The target is a WXG100 family type VII secretion target from Streptomyces; the sequence shown may be one domain of the protein. Its binding site lies on helices and mixes acidic and basic side chains with polar and hydrophobic ones.

Target sequence: MSHTFEELVAKQRAADEAHTRVEQLRETYGPPAQERWTGTQSGTYETALRAWRDLARDLQTALSEYASEAGRPRPEIETEVERAARSGPADGGAPGTDGA

The binder is a nanobody (VHH), with this starting sequence: EVQLVESGGGVVQPGGSLRLSCAASGFLFRRRIMYWYRQAAGIERELIAAINPFGDTLYVDSVKGRFTISRDNSENTMYLQMNSLRAEDTGLYYCARAADVLNLTLSPDVDIDSWGQGTLVTVSS

The predicted pose of the binder on its target:
């Protein structure tokens, strides 16, 4: 089934949030060093990493399918989706709001 | 647009050190897997080091222990610290962006969707 551009933007935002969570854990715990991390720290990190991996895979698959259906290079779609995700909904991430 | 600009190449004696930089723009650098490649005259580019968005790294055996790949996501810059340089390290060094956002790998078949222009490293005795 096809994806909408707005679905891609939502998937991008979800993946970005998960990525930020992994970054924050690495900043808090220090670089992964299995002997330094507690079992709880390792479990928390692995849960966050799995969430990021699942969301990033979902996004990558959706971007590829959308690009294929549109007959456009995936890097172009990625750039457009990344821009829209950073703009937020109020800043024009959904250009149809003035006409609908 | 996506741009990758390498710098820091030069002439150095065997055993010396150089630090290469790759300035990235036009994309969310902090989300991408990045590579260093090198190319000696008359041969194909070879992958030498890889880094994912979180700072995990991989190296080919020929540079492991001598080269360190790193990134500064706040400056959109990737680095290659090259120590204990040898004559066989001579070549053009390229930074590259992986098409895949998930899988950090040293496979020679990795798909690269953007390349820099390269910076020349010459190790001469």
């Amino acid at each position: 089934m096809s994806h909408t551009f707005e679905e891609l933007v939502a998937k991008q935002r979800a993946a970005d949030e998960a990525h930020t969570r992994v970054e924050q854990l690495r900043e808090t715990y220090g670089p992964p060093a299995q002997e330094r991390w507690t079992g709880t720290q390792s479990g928390t990190y692995e849960t966050a990493l799995r969430a990021w991996r699942d969301l990033a895979r979902d996004l990558q698959t959706a971007l590829s399918e959308y690009a294929s259906e549109a007959g456009r290079p995936r890097p172009e779609i990625e750039t457009e989706v990344e821009r829209a995700a950073r703009s937020g909904p109020a800043d024009g991430g959904a250009p149809g709001t003035d006409g609908a | 647009e996506v741009q990758l600009v390498e710098s820091g190449g030069g002439v150095v004696q065997p055993g010396g050190s150089l630090r290469l930089s790759c300035a990235a723009s036009g994309f969310l650098f902090r989300r991408r897997i990045m590579y260093w490649y090198r190319q000696a005259a008359g041969i194909e580019r070879e992958l030498i080091a890889a880094i994912n968005p979180f700072g995990d790294t991989l190296y080919v055996d020929s540079v492991k222990g001598r080269f360190t790949i790193s990134r500064d996501n706040s400056e959109n810059t990737m680095y290659l610290q090259m120590n204990s340089l040898r004559a066989e390290d001579t070549g053009l060094y390229y930074c590259a962006r992986a098409a895949d956002v998930l899988n950090l790998t040293l496979s020679p078949d990795v798909d690269i969707d953007s390349w820099g222009q390269g910076t020349l490293v010459t190790v001469s005795s």

Residues are numbered sequentially along each chain, not by an antibody scheme. All structures and outcomes here are computational predictions rather than laboratory measurements. Each mutant is made from the running best, initially the starting design, and compared with it.

## Mutant 1: positions 32 and 54

Tyrosine in place of Arg32 (CDR1), together with leucine in place of Phe54 (CDR2), is predicted to be highly unfavorable for binding. In the starting design, Arg32 forms a salt bridge with target Glu78. Phe54 lies against target His19, Val22, Glu23, Arg26 and Trp52, with a backbone hydrogen bond to Arg26. The mutant cannot be placed reliably on the target. Loss of the charge, the aromatic ring or both may be responsible.

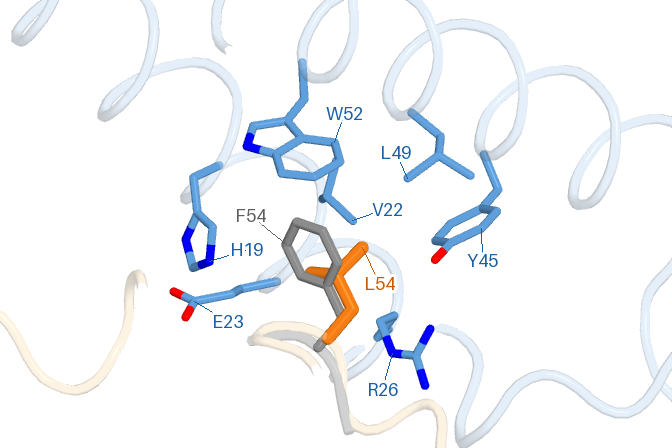
Leucine in place of Phe54, overlaid on the earlier pose near target His19, Arg26 and Trp52, with the old side chain gray, the new one orange and target residues blue. Only one of the repeated predictions is pictured each time, with dashes for its possible hydrogen bonds; the text goes by what most predictions agree on, which may be fewer bonds.

## Mutant 2: position 30

Serine in place of Arg30 (CDR1) is expected, relative to the running best, to benefit binding. Arg30 makes a salt bridge with target Glu23 and a backbone hydrogen bond to target His19, whereas serine only grazes His19. Binder Arg31 also loses a hydrogen bond to the backbone of target Asp16. These losses do not explain the gain, although a small residue may fit more easily here. The edit is carried forward.

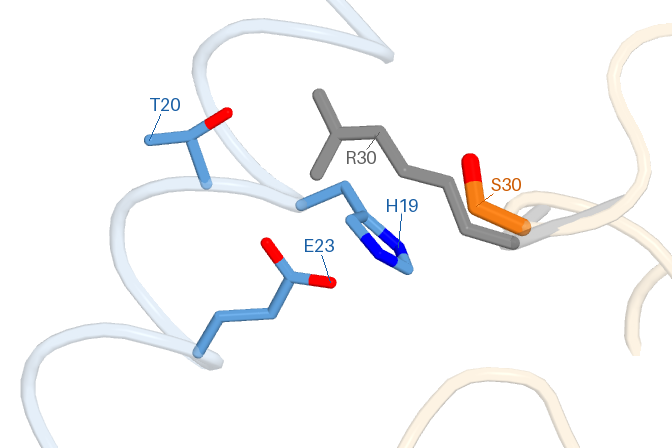
Serine in place of Arg30, with target His19, Thr20 and Glu23.

## Mutant 3: position 32

The predicted effect of asparagine in place of Arg32 on binding is strongly negative. Asparagine is short and uncharged, so it cannot reproduce the salt bridge to target Glu78, and no dependable bound arrangement emerges. Because the edit stands alone, it suggests that this position needs a positive charge within reach of the target's acidic residues.

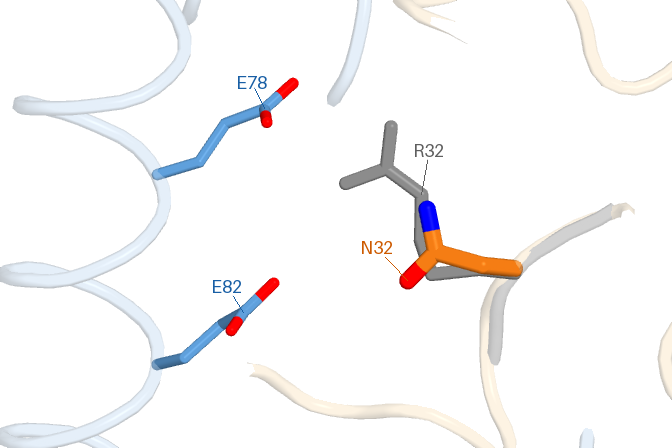
Asparagine in place of Arg32, overlaid on the earlier pose, with target Glu78 and Glu82.

## Mutant 4: position 53

With serine in place of Pro53 (CDR2), predicted affinity stands far above that of the running best. Proline simply rests against target His19; serine keeps that contact and adds a hydrogen bond to it. Binder Arg31 meanwhile exchanges its own hydrogen bond to His19 for a salt bridge with target Glu23. A small polar residue plausibly satisfies the histidine while letting the arginine reach the glutamate. The edit is carried forward.

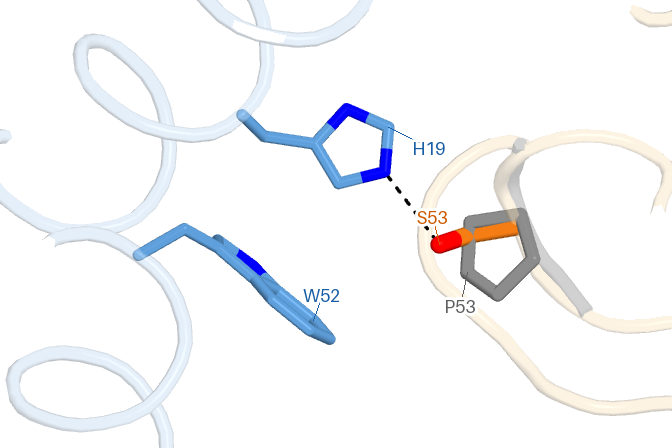
Serine in place of Pro53, with target His19 and Trp52.

## Mutant 5: position 53

The mutant with glutamine in place of Ser53 is predicted to bind the target much worse. Glutamine still touches target His19 but makes no hydrogen bond to it, and the bridge from binder Arg31 to target Glu23 disappears. Polarity alone appears insufficient, perhaps because the longer side chain puts its polar group in an unsuitable place. Ser53 stays.

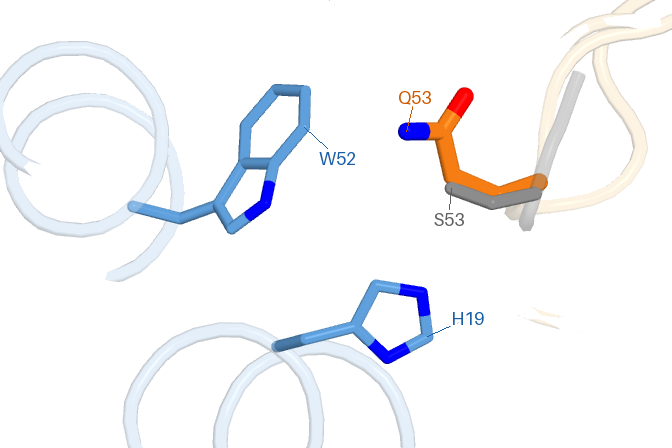
Glutamine in place of Ser53, with target His19 and Trp52.

## Mutant 6: position 58

Lysine in place of Leu58 (CDR2) is computed to be neutral for binding. Neither residue contacts the target consistently, which probably explains why a charged side chain can replace a hydrophobic one with so little effect. The edit is not retained.

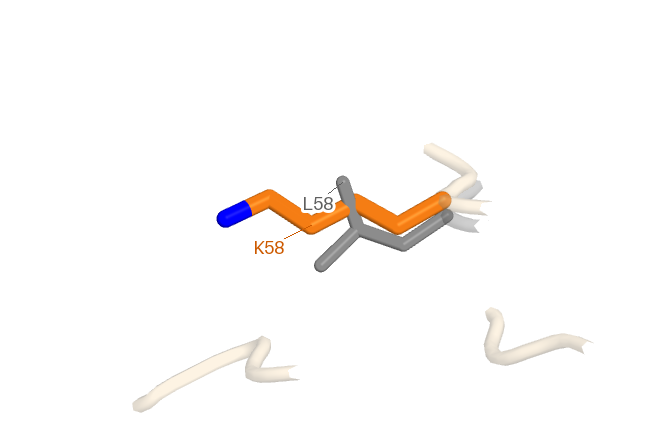
Lysine in place of Leu58, with no target residue near enough to be drawn.

## Mutant 7: positions 99 and 111

Arginine in place of Ala99 and glutamate in place of Asp111, both in CDR3, are together expected to benefit binding relative to the running best. Ala99 only brushes target Gln60, Arg74 and Glu78. The longer Arg99 hydrogen-bonds to target Ser64 and lies along Arg74, with a backbone hydrogen bond to it, although this brings like charges together. Binder Phe54 loses its backbone hydrogen bond to target Arg26.

Position 111 has no persistent target contact before or after. The contacts therefore point toward Arg99, but neither edit is tested alone and the gain belongs to the pair. Both are carried forward.

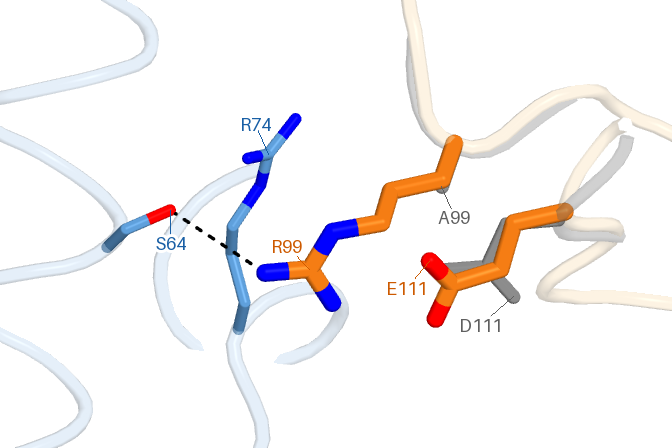
Arginine in place of Ala99 and glutamate in place of Asp111, with target Ser64 and Arg74.

## Mutant 8: position 102

The modelled effect of methionine in place of Leu102 (CDR3) on binding is negative. Leucine nestles against target Trp52, Arg53, Ala56 and Arg57, a patch where the arginine stems can add to the nonpolar surface. Methionine loses the Arg53 contact, suggesting that its flexible, unbranched chain covers the patch less well. Leu102 stays.

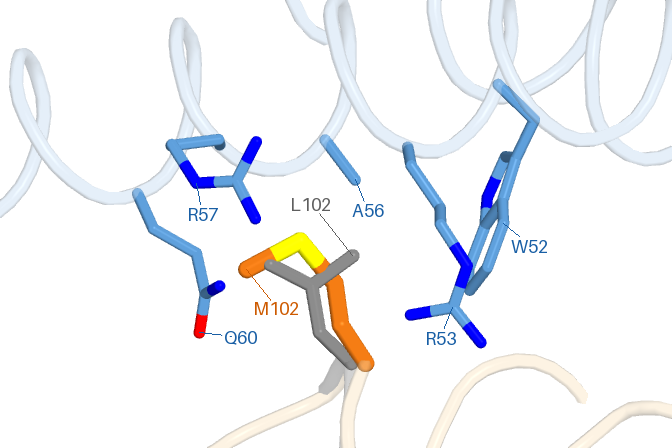
Methionine in place of Leu102, with target Trp52, Arg53, Ala56 and Arg57.

## Mutant 9: position 31

With tyrosine in place of Arg31 (CDR1), computed affinity stands below that of the running best. Arg31 bridges target Asp16 and Glu23 while lying against His19. Tyrosine makes only glancing contacts, including with target Gln12, Asp16 and Trp52. The likely cost is the charge pairing, which a neutral ring cannot supply. Arg31 stays.

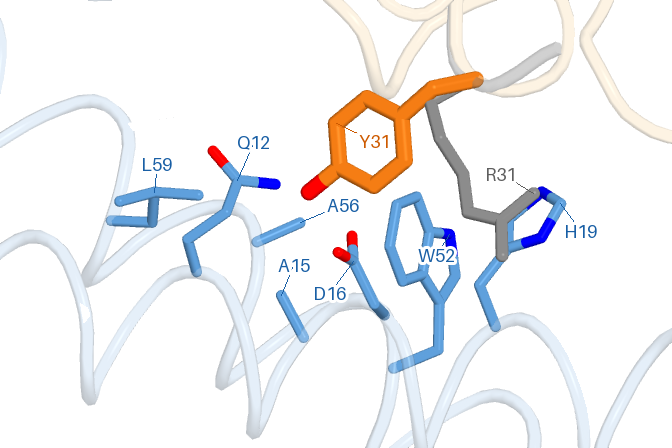
Tyrosine in place of Arg31, with target Gln12, Asp16, His19 and Trp52 among the residues drawn.

## Mutant 10: position 102

The mutant with isoleucine in place of Leu102 is predicted to bind about as well as the running best. Isoleucine preserves the contacts with target Trp52, Arg53, Ala56 and Arg57, so the patch seems to accept either branched hydrophobic side chain of this size. With no clear gain, Leu102 stays.

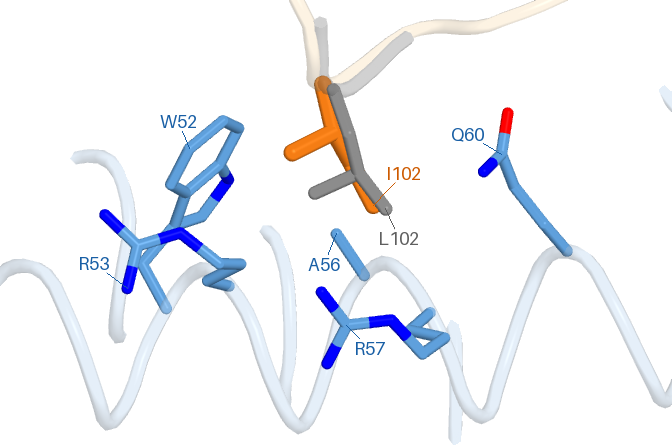
Isoleucine in place of Leu102, with target Trp52, Arg53, Ala56 and Arg57.

## Mutant 11: position 97

Tryptophan in place of Arg97 (CDR3) is predicted to be highly unfavorable for binding. The salt bridge to target Glu78 is lost, and tryptophan finds no lasting contact of its own. Backbone hydrogen bonds from binder Gly26 to target Thr79 and from binder Leu28 to target Glu82 also disappear. Gains elsewhere, including a bridge from binder Arg32 to Glu82, do not compensate. Arg97 may help seat the nanobody against this acidic stretch, and it stays.

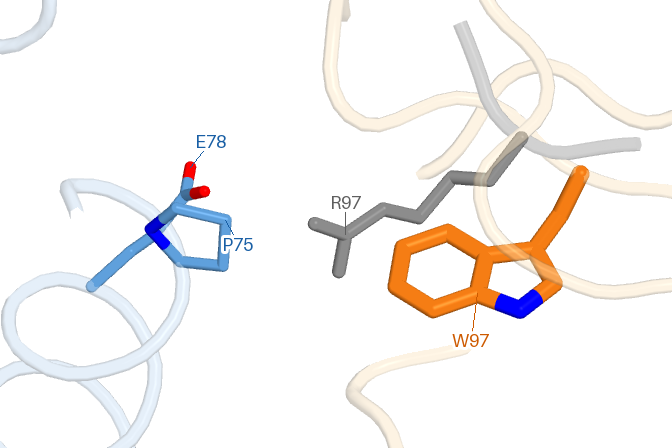
Tryptophan in place of Arg97, with target Pro75 and Glu78.

## Mutant 12: position 28

Asparagine in place of Leu28 (CDR1) is expected, relative to the running best, to be neutral for binding. It keeps the backbone hydrogen bond and packing with target Glu82 but no longer touches target Arg86. Binder Arg99 also loses its hydrogen bond to target Ser64, and binder Val101 its packing with target Gln60. The backbone may matter more than the side chain at position 28. The edit is not retained.

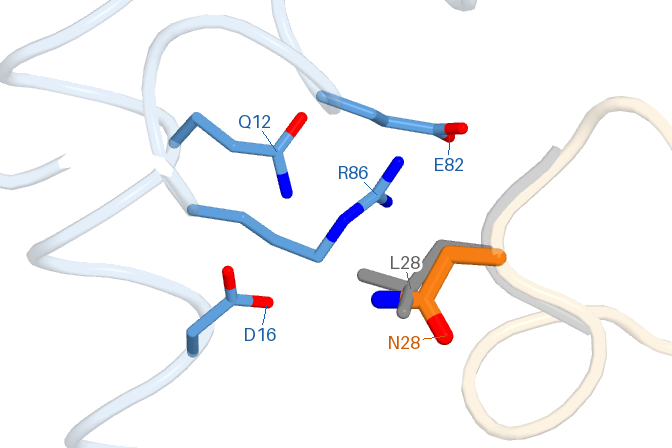
Asparagine in place of Leu28, with target Gln12, Asp16, Glu82 and Arg86.

## Mutant 13: position 53

The computed effect of tyrosine in place of Ser53 on binding is strongly negative. The ring touches target Trp52 as well as His19, but the hydrogen bond to His19 and the bridge from binder Arg31 to target Glu23 are lost. Glutamine causes the same losses, which suggests that bulk here disrupts a polar network worth more than added packing. Ser53 stays.

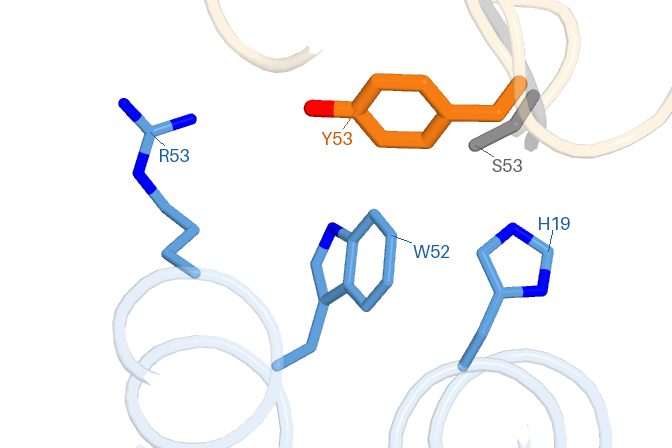
Tyrosine in place of Ser53, with target His19, Trp52 and Arg53.

## Mutant 14: position 102

The mutant with lysine in place of Leu102 is predicted to bind the target worse. Lysine still meets target Arg53, Ala56 and Arg57 but loses Trp52, and its positive charge is probably unwelcome beside the arginines. As with methionine, incomplete coverage of the patch accompanies a poorer outcome. Leu102 stays.

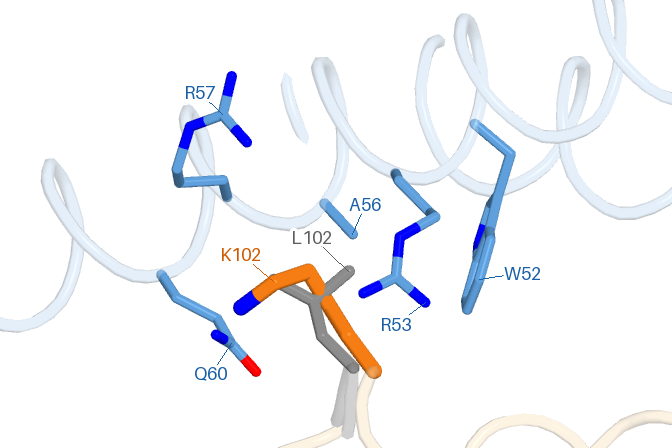
Lysine in place of Leu102, with target Trp52, Arg53, Ala56 and Arg57.

## Mutant 15: position 27

Leucine in place of Phe27 (CDR1) is modelled as highly unfavorable for binding. Phenylalanine makes only marginal contact with target Glu82, while leucine settles against target Thr79. The losses lie elsewhere: the backbone hydrogen bond of binder Leu28 to target Glu82, the bridge of binder Arg31 to target Glu23, and the hydrogen bond of binder Arg99 to target Ser64. The ring may therefore act indirectly by supporting the shape of CDR1. Phe27 stays.

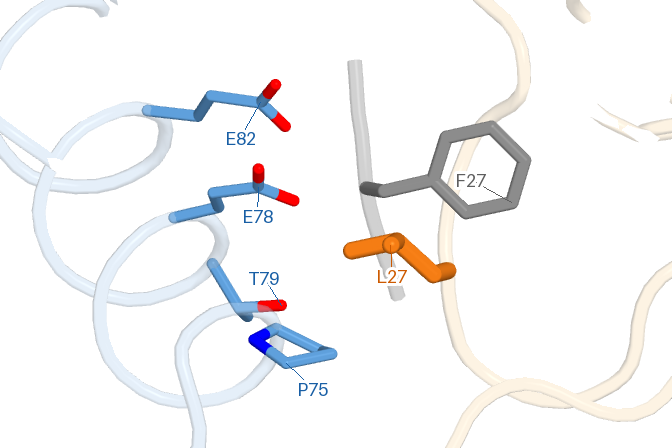
Leucine in place of Phe27, with target Pro75, Glu78, Thr79 and Glu82.

## Mutant 16: position 100

Serine in place of Asp100 (CDR3) is expected, relative to the running best, to be detrimental to binding. Aspartate hydrogen-bonds to target Gln60, whereas the shorter serine holds no stable contact. Backbone hydrogen bonds from binder Val101 to Gln60 and from binder Gly26 to target Thr79 also go, although binder Phe54 regains its bond to target Arg26. Asp100 plausibly holds this part of the loop against Gln60, and it stays.

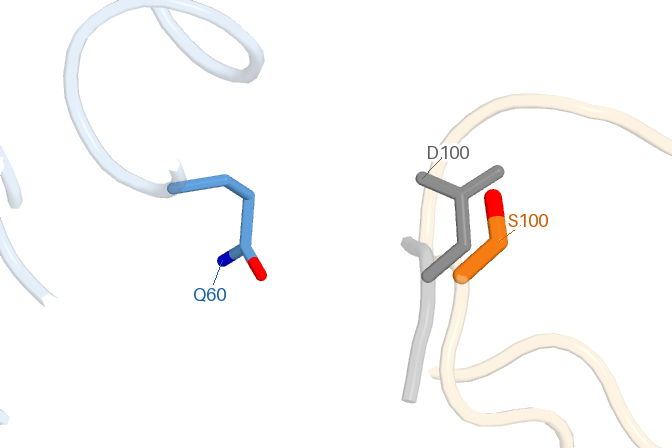
Serine in place of Asp100, with target Gln60.

## Mutant 17: position 30

The predicted effect of tyrosine in place of Ser30 on binding is strongly negative. Where serine only skims target His19, tyrosine lies against it and hydrogen-bonds to target Asp16. However, binder Arg31 loses its contacts with target His19 and Glu23 and gains a bridge to Glu82, and binder Gly26 loses its bond to target Thr79. The large ring appears to displace its neighbor from a better arrangement. Ser30 stays.

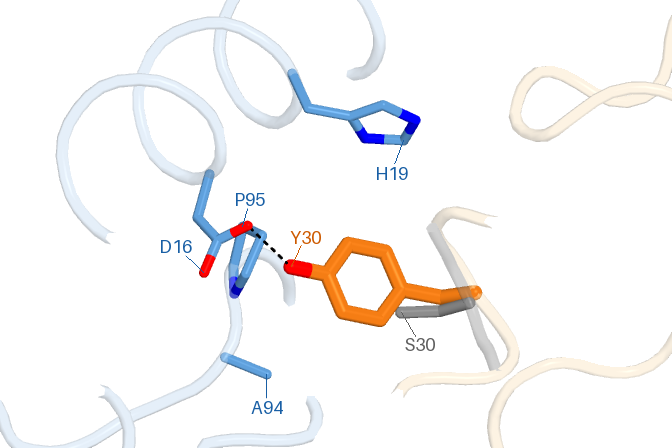
Tyrosine in place of Ser30, with target Asp16 and His19 among the residues drawn.

## Mutant 18: position 32

With lysine in place of Arg32, predicted affinity stands about level with that of the running best. Arginine pairs with target Glu78 while sitting near the like charge of target Arg74; lysine pairs with target Glu82 instead. Set beside the asparagine mutant, this suggests that a long, positive side chain matters more than which glutamate it meets. Arg32 stays.

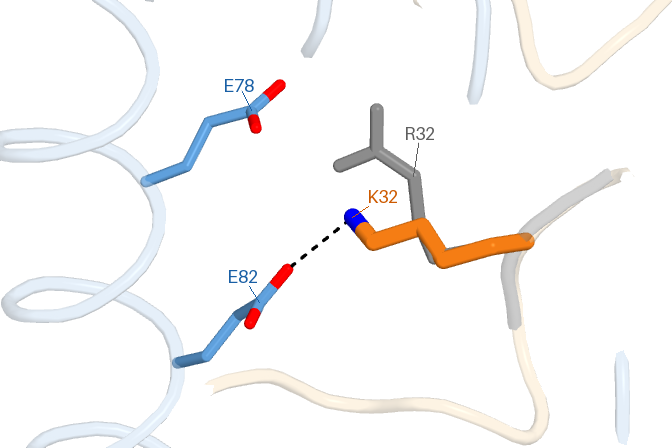
Lysine in place of Arg32, with target Glu78 and Glu82.

## Mutant 19: position 103

The mutant with glutamine in place of Asn103 (CDR3) is predicted to bind about the same as the running best. Asparagine hydrogen-bonds to target Arg53, and glutamine makes no regular target contact, so that bond seems to contribute little. The edit is not retained.

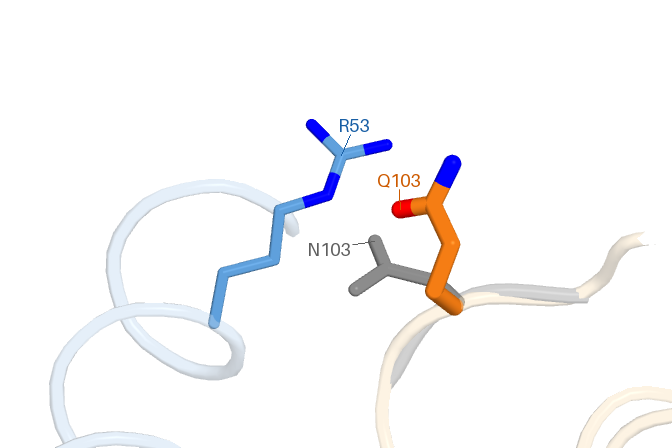
Glutamine in place of Asn103, with target Arg53.

## The best design

The best design overall is mutant 7. It carries serine in place of Arg30, serine in place of Pro53, arginine in place of Ala99 and glutamate in place of Asp111. It is predicted to bind far better than the starting design, and its interface is modelled with confidence.

Final sequence: EVQLVESGGGVVQPGGSLRLSCAASGFLFSRRIMYWYRQAAGIERELIAAINSFGDTLYVDSVKGRFTISRDNSENTMYLQMNSLRAEDTGLYYCARARDVLNLTLSPDVEIDSWGQGTLVTVSS

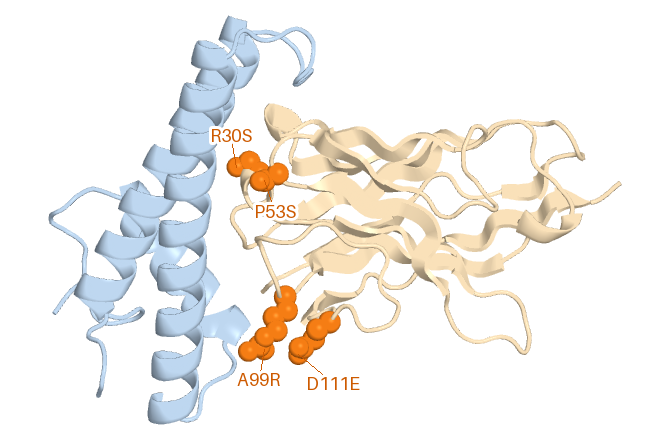
The whole final complex, with the target pale blue, the binder pale orange and the side chains that differ from the start as orange spheres.

## What the target wants from a binder

The predictions favor positive side chains facing the target's acidic patches: binder Arg31 toward target Asp16 and Glu23, and binder Arg97 with arginine or lysine at 32 toward the stretch bearing target Glu78 and Glu82. Beside target His19, they favor small residues at binder positions 30 and 53, with Ser53 supplying a hydrogen bond.

Around target Trp52, leucine or isoleucine is preferred at binder position 102. Binder Phe54 also makes broad contact there, though it is never edited alone. The predictions further favor binder Asp100 facing target Gln60, binder Phe27 as a probable loop support, and binder Arg99 and Glu111 as a pair. Binder positions 28, 58 and 103 each tolerate the one alternative tried.

The binder edits to avoid are those that add bulk at 30 or 53, remove the charge at 31, 32 or 97, shorten the side chain at 27 or 100, or put methionine or lysine at 102. A new contact is not expected to help if it costs a neighboring residue a better one.